Target, a bacterial malonate decarboxylase acyl carrier protein: MTKRGYVGVVASGDLEILVEPSPNDIAQVTIRTQTEGFGPIWQAIFDRFFQDNNIAAQIQINDFGATPGVVNLRLAQVVEVID

Starting antibody Fv: VH: QVQLVQSGAEVKKPGASVKVSCKAFGYTFTDYYMHWVRQAPGQGLEWVGWIDAKSGQTRYAQKFQGRVTMTRDTSISTAYMELSRLRSDDTAVYYCARAESPDLPPAFAYWGQGTMVTVSS VL: DIQMTQSPSSVSASVGDRVTIACQASQSIEDFLNWYQQRPGKAPQLLIYKASSLGSGVPSRFSGSGSGTDFTLTINSLQPEDFATYYCQQIYDYPYTFGGGTKLEIK

Folding the sequences together gives this model.
Amino acid sequence: MTKRGYVGVVASGDLEILVEPSPNDIAQVTIRTQTEGFGPIWQAIFDRFFQDNNIAAQIQINDFGATPGVVNLRLAQVVEVID
Amino acid sequence: QVQLVQSGAEVKKPGASVKVSCKAFGYTFTDYYMHWVRQAPGQGLEWVGWIDAKSGQTRYAQKFQGRVTMTRDTSISTAYMELSRLRSDDTAVYYCARAESPDLPPAFAYWGQGTMVTVSS
Amino acid sequence: DIQMTQSPSSVSASVGDRVTIACQASQSIEDFLNWYQQRPGKAPQLLIYKASSLGSGVPSRFSGSGSGTDFTLTINSLQPEDFATYYCQQIYDYPYTFGGGTKLEIK
Repeated sequence: MTKRGYVGVVASGDLEILVEPSPNDIAQVTIRTQTEGFGPIWQAIFDRFFQDNNIAAQIQINDFGATPGVVNLRLAQVVEVID
Repeated sequence: QVQLVQSGAEVKKPGASVKVSCKAFGYTFTDYYMHWVRQAPGQGLEWVGWIDAKSGQTRYAQKFQGRVTMTRDTSISTAYMELSRLRSDDTAVYYCARAESPDLPPAFAYWGQGTMVTVSS
Repeated sequence: DIQMTQSPSSVSASVGDRVTIACQASQSIEDFLNWYQQRPGKAPQLLIYKASSLGSGVPSRFSGSGSGTDFTLTINSLQPEDFATYYCQQIYDYPYTFGGGTKLEIK
């Protein structure tokens, strides 16, 4: 059972990730990007990450201009927070 | 039909400031970031930063932090880059650039014609 | 900052030749790399994005490959209009750094 977790910041060039328990065994990722983002690439990366780590949760991501490097950093932090 | 039209060449003395404009045509200005890239004579390209045309949020390369200010006026679809405390090594062509799509990795498909800024004593 | 190193800095070649241009990142950037062409006196133009995808309207004689730290741009059957300087750019992390450029001269 996944515990509630929160990482990241509301800041230019970063993102925030909220993870909440889900009644289903499915990870459901919702992404909000500012005006410009990496679009479907973020969706695919986040879907694969939470699936590979067996995290069945409601996941909300607010992207404020994040780059792949920042995303990788924040994903590593999510694993630490919920375990 | 996307077109970015920049302001004309500027000649400045060290210590002054310069403000370059970039007027956008042929698309919804607030749907994209505006990126700024410079190129010193005979040199390569250097990314300066971006402004989110919708919110006015900015991100600058650290070497310009504290000297560059990017703004925009959405009523006239125009982005601005101001560089202060100019030095001779700020002599460059300054470009505005827009990504091909807001949903793809940033790839600068559209560029302004460039604005030459010359800083000399 | 992620440094992008291009080689060679210049190359001379004949029409019809195959030319390869290398770009190396100081750390892994996965495939988050773009290529641009800049003709003299003009703004850059996008050639390749995400290491290997052709930009809109770019001739198929251009191709990109690589991932991680090592990337190549290949021009197959060089044409006279390919005289230009070529730049790689990473978009993996801020600031978005460019390579130093490769000037291609047509014999």

The site comprised target S12, the Q34–I41 stretch and the G65–N72 stretch, each stretch running from a loop into a helix. The heavy chain covered S12 and Q34–G37, the light chain covered G65–N72, and both met F38 and I41. Antibody residues are marked heavy or light and numbered sequentially along each chain; unmarked residues belong to the target. All structures and binding outcomes were model predictions, and experiments might show otherwise.

## Round 1

With heavy A107S + light D93E + light Y96F in place, the binder was predicted to underperform the starting design, which remained the incumbent. Light D93 had hydrogen-bonded to T67 and light Y96 had rested against it, while heavy A107 had no stable contact. The variant could not be placed reliably, leaving the cause unresolved.

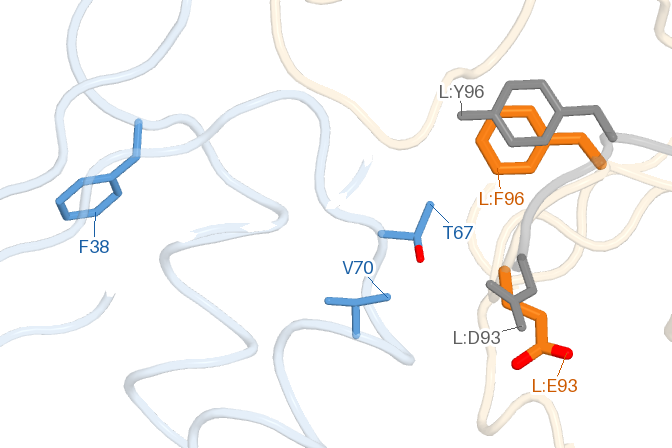
Light Y96F + light D93E near F38, T67 and V70, with old side chains gray, new ones orange and target residues blue. In every panel, a dashed line is a polar contact in that particular model; the discussion ignores those that don't recur across predictions.

## Round 2

Where heavy T30L + heavy Y32L + heavy D103P was introduced, predicted affinity was roughly preserved, and the incumbent stayed. Heavy L32 and heavy P103 turned glancing contacts into packing against E36 and P40, respectively, while position 30 still only grazed T35. Heavy P102 lost its backbone hydrogen bond to G37, possibly offsetting those gains.

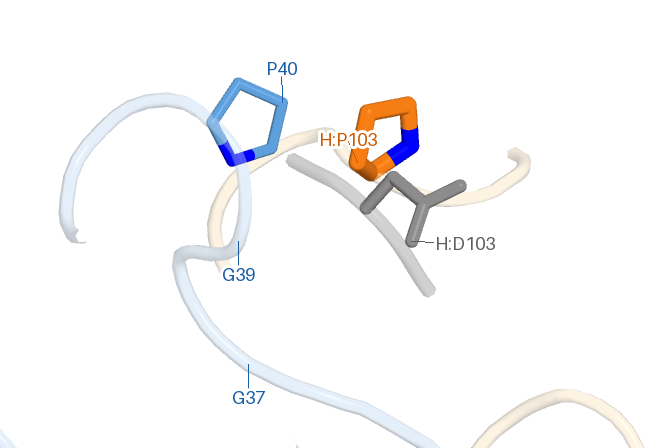
Heavy D103P beside G37, G39 and P40.

## Round 3

Variant heavy Q57K + heavy D103G behaved in the model as a compromised binder. Heavy Q57 had touched S12 and hydrogen-bonded to Q34; heavy D103 had skimmed G37–P40. No dependable pose emerged to show which substitution mattered.

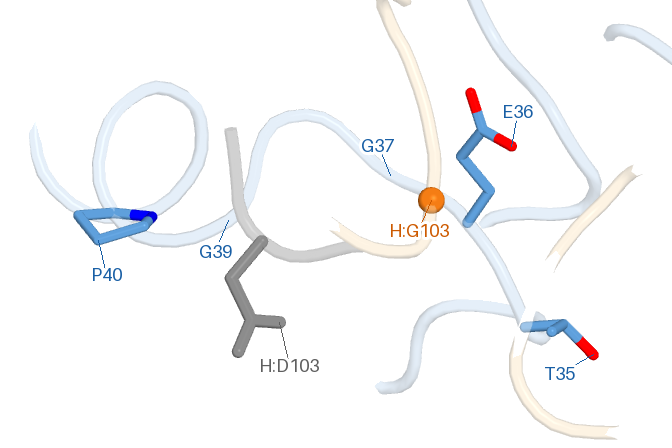
Heavy D103G, overlaid on the earlier pose, near E36, G37 and P40.

## Round 4

Heavy P105G + light Y96F was tried; binding rose, per the model, and the variant became the incumbent. In CDR-H3, heavy P105 had lain against F38 and I41, whereas glycine formed a backbone hydrogen bond with G37. Glycine offers flexibility and an amide hydrogen that proline lacks, which may have suited this loop. Light F96 still met T67, and heavy Y33 gained contact with G65. Neither substitution was tested alone.

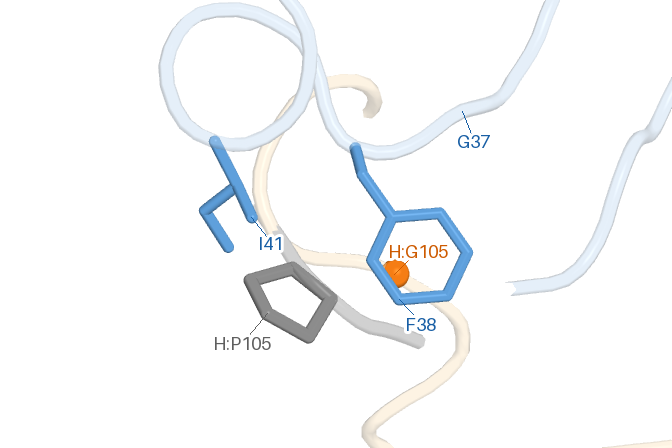
Heavy P105G with G37, F38 and I41.

## Round 5

With heavy R59Y + heavy G105K + light D93Y in place, predicted binding fell far below the incumbent's. The replaced residues had hydrogen-bonded to S12, G37 and T67, respectively. Bulky replacements may have disturbed these polar contacts, but the new pose was too uncertain to tell.

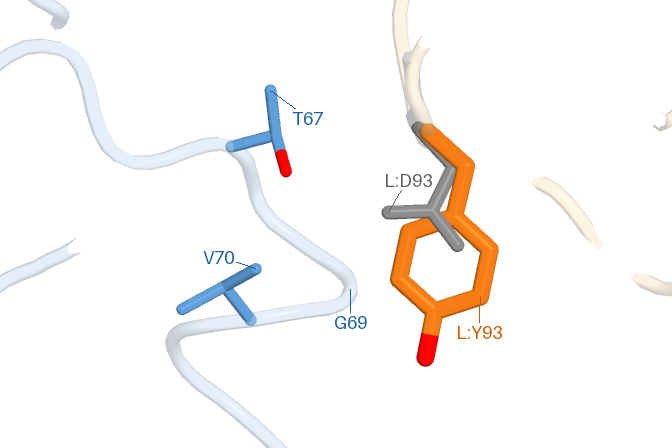
Light D93Y, overlaid on the earlier pose, near T67, G69 and V70.

## Round 6

Where heavy Y33F was made, computed affinity slipped. This CDR-H1 ring kept its contacts with T35 and E36 but traded G65 for Q34, and heavy D52 stopped packing against T35. Removing the hydroxyl may have shifted the ring unfavorably in this background.

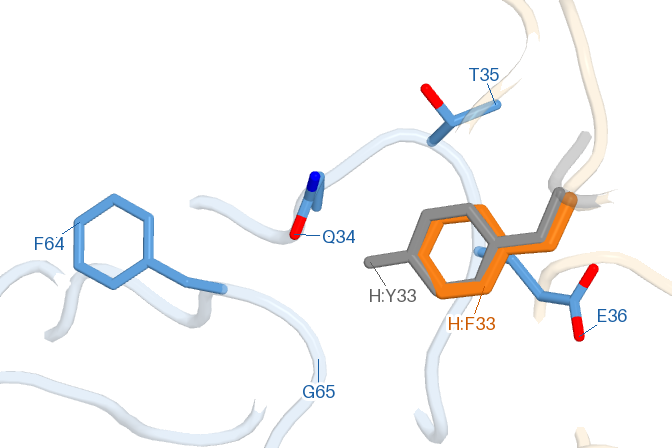
Heavy Y33F among Q34, T35, E36 and G65.

## Round 7

Variant heavy Y33K + heavy G105P + light F96Y was modelled as a severely compromised binder, without a reliable pose. It undid round 4 and removed the ring lying against T35, E36 and G65. A flexible, charged lysine plausibly replaced that flat surface poorly, although its effect was not isolated.

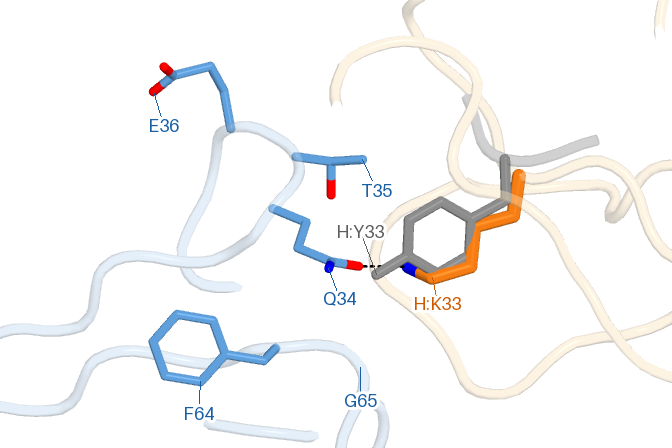
Heavy Y33K near T35, E36 and G65.

## Round 8

Heavy D52K + heavy D103N was tried; modelled binding dropped sharply. In the incumbent, heavy D52 hydrogen-bonded to Q34 and T35, while heavy D103 met P40 and bonded to G39 through its backbone. Lysine's side chain cannot accept hydrogen bonds as aspartate's does, a possible cause that the uncertain pose could not confirm.

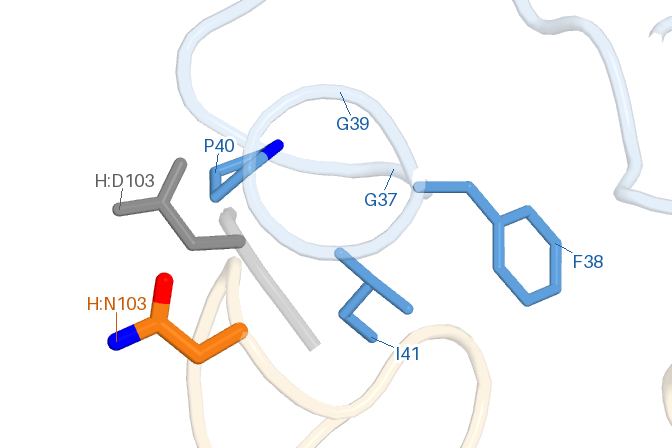
Heavy D103N alongside G37–I41.

## Round 9

With heavy K54Q + heavy D103S + light E30N in place, the binder was predicted to trail the incumbent by a wide margin. Heavy K54 had brushed Q34 and T35, heavy D103 had engaged G39 and P40, and light E30 had hydrogen-bonded to N72. No trustworthy structure was available to explain the loss.

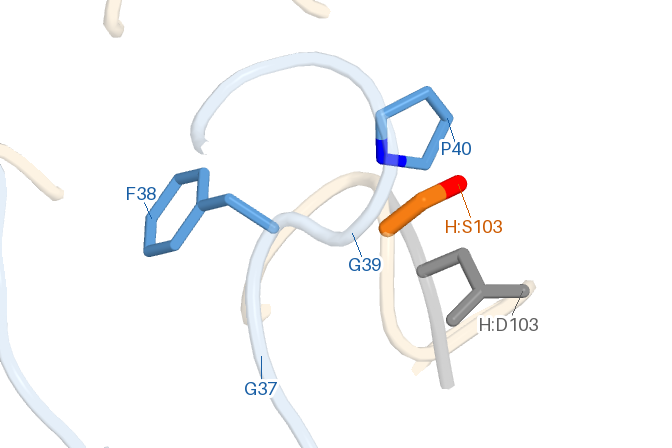
Heavy D103S, overlaid on the earlier pose, beside G37–P40.

## Round 10

Where heavy D103N + light D93N + light Y94H was introduced, expected affinity changed little, and the incumbent stayed. Light N93 kept the T67 hydrogen bond, light H94 gave up G13 and G65, and heavy N103 left G39 and P40. Heavy Y33 and heavy H35 lost hold of E36. New contacts perhaps compensated: heavy Y33 bonded to G65, heavy W50 touched it, and heavy P102 met E36.

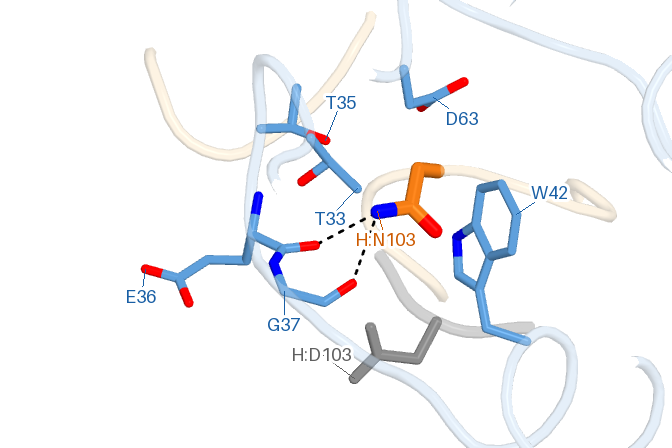
Heavy D103N near T35, E36, G37 and W42, with the old binder overlaid on the new pose.

## Round 11

Variant heavy L104Q + light D93E behaved as a weaker binder in the model. Heavy Q104 formed a backbone hydrogen bond with G37, which leucine had only grazed. However, light E93 lost the T67 hydrogen bond, and heavy Y33 lost contact with G65. Glutamate may have been too long for a position where aspartate and asparagine both made the bond.

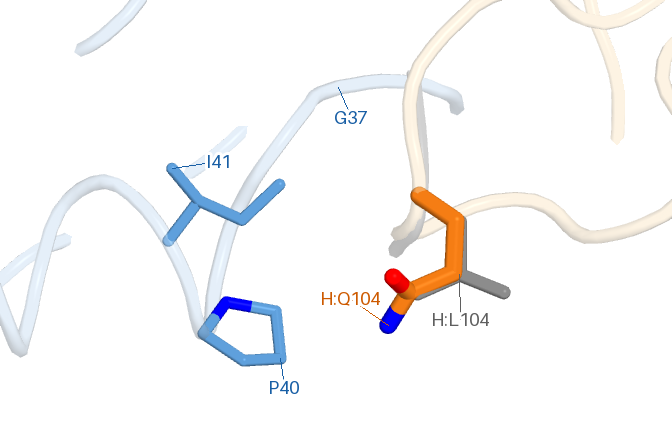
Heavy L104Q with G37, P40 and I41.

## Round 12

Light Y94T was tried; predicted binding rose, giving a new incumbent. This CDR-L3 tyrosine had contacted G13 and T67 and hydrogen-bonded to the G65 backbone, whereas threonine scarcely reached T67. The smaller residue may have let the heavy chain settle closer: heavy W50 gained a hydrogen bond to S12 and contact with G13, and heavy Y33 bonded to G65. Hydrogen bonds from heavy H35 to E36 and light Y92 to T67 were lost.

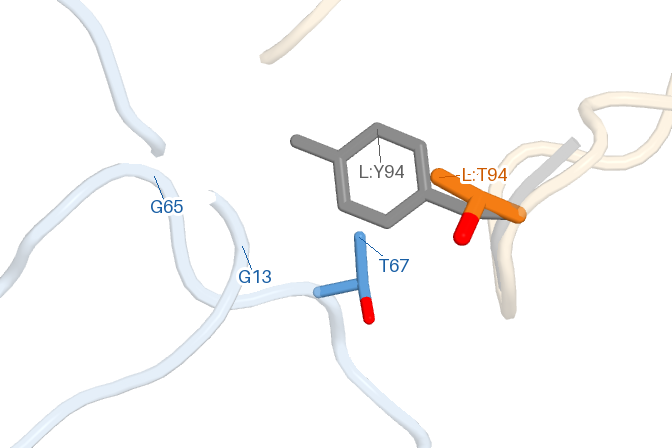
Light Y94T beside G13, G65 and T67.

## Round 13

With heavy Y33F + heavy A53M + light K50Q in place, the variant was predicted to outbind the incumbent and replaced it. Heavy F33 kept its packing but lost hydrogen bonds to the F64 and G65 backbones. Heavy position 53 still made no stable contact, and light Q50 largely withdrew from I41. Heavy W50 gained packing against S12 and T67, as did heavy P102 against E36, while heavy T58 lost its S12 bond. The contrast with round 6 could reflect light T94 or the accompanying substitutions.

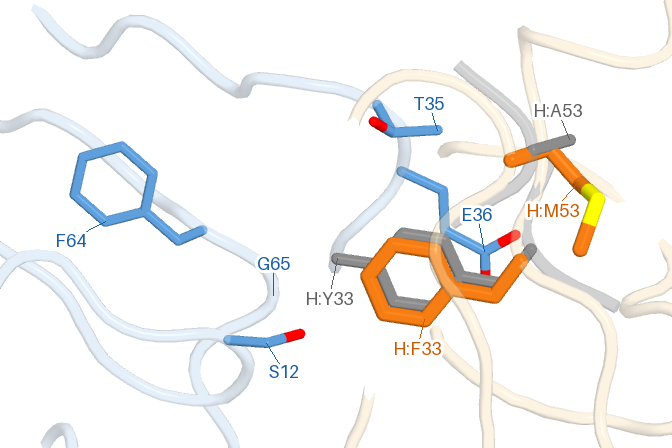
Heavy Y33F + heavy A53M with S12, T35, E36 and G65.

## Round 14

Where heavy P102E + heavy L104S was introduced, computed affinity fell steeply. Heavy E102 kept the G37 backbone bond but lost proline's contact with E36, and heavy S104 lost the G37 bond that leucine now made. The heavy D52 bond to Q34 and light F32 contact with W42 also disappeared. Repulsion between the new glutamate and E36 may have contributed.

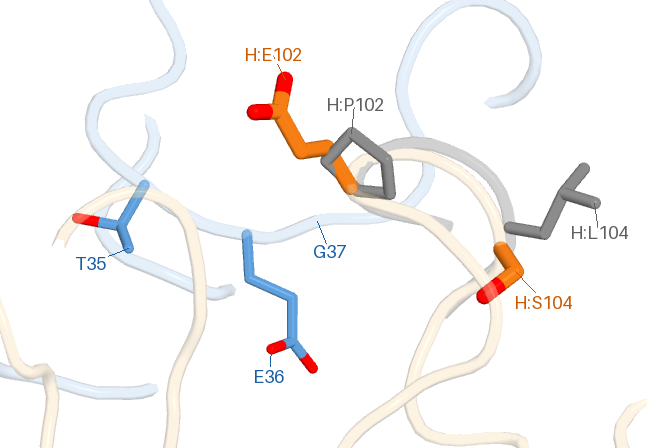
Heavy P102E + heavy L104S near T35, E36 and G37.

## Round 15

Variant light Q50K + light F96Y behaved as a much poorer binder in the model. Lysine regained I41, tyrosine stayed against T67, and three hydrogen bonds of the starting design returned. Heavy W50, however, lost S12, G13 and T67, suggesting that its contacts mattered more than those restored.

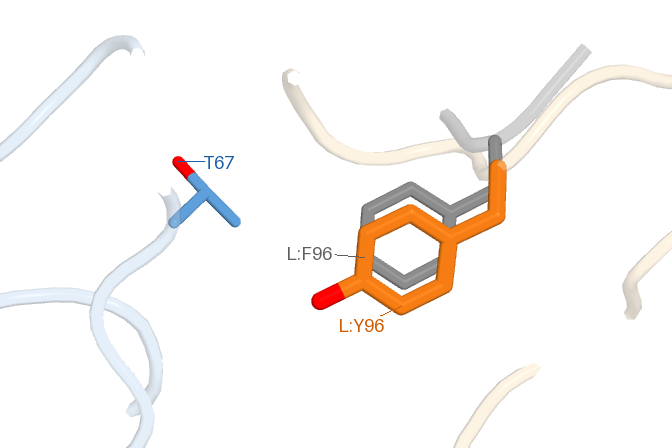
Light F96Y beside T67.

## The resulting design

The best design came from round 13 and was predicted to bind far better than the start. It carried heavy Y33F + heavy A53M + heavy P105G + light K50Q + light Y94T + light Y96F.

Final sequence: VH: QVQLVQSGAEVKKPGASVKVSCKAFGYTFTDYFMHWVRQAPGQGLEWVGWIDMKSGQTRYAQKFQGRVTMTRDTSISTAYMELSRLRSDDTAVYYCARAESPDLGPAFAYWGQGTMVTVSS VL: DIQMTQSPSSVSASVGDRVTIACQASQSIEDFLNWYQQRPGKAPQLLIYQASSLGSGVPSRFSGSGSGTDFTLTINSLQPEDFATYYCQQIYDTPFTFGGGTKLEIK

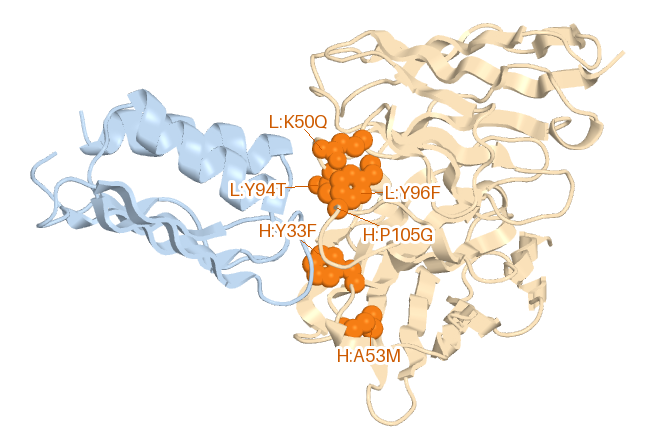
The final complex, with the target pale blue, the binder pale orange and side chains differing from the start as orange spheres.

The predictions favored an aromatic ring at heavy 33 against T35, E36 and G65, heavy W50 seated on S12, G13 and T67, and a short hydrogen-bond acceptor at heavy 52 for Q34 and T35. In CDR-H3, heavy P102, L104 and G105 held G37 through their backbones. Hydrophobic heavy P106, light F32 and light I91 surrounded F38, while light E30 and Y92 hydrogen-bonded to N72. Near T67, the model preferred a small threonine at light 94, the only gain traced to a single substitution, and the best designs had phenylalanine at light 96.

The predictions disfavored variants with lysine at heavy 33, 52 or 105, glutamate at heavy 102, or larger residues at light 93, although these were tested only in combinations. Restoring hydrogen bonds at the expense of heavy W50's contacts was also disfavored.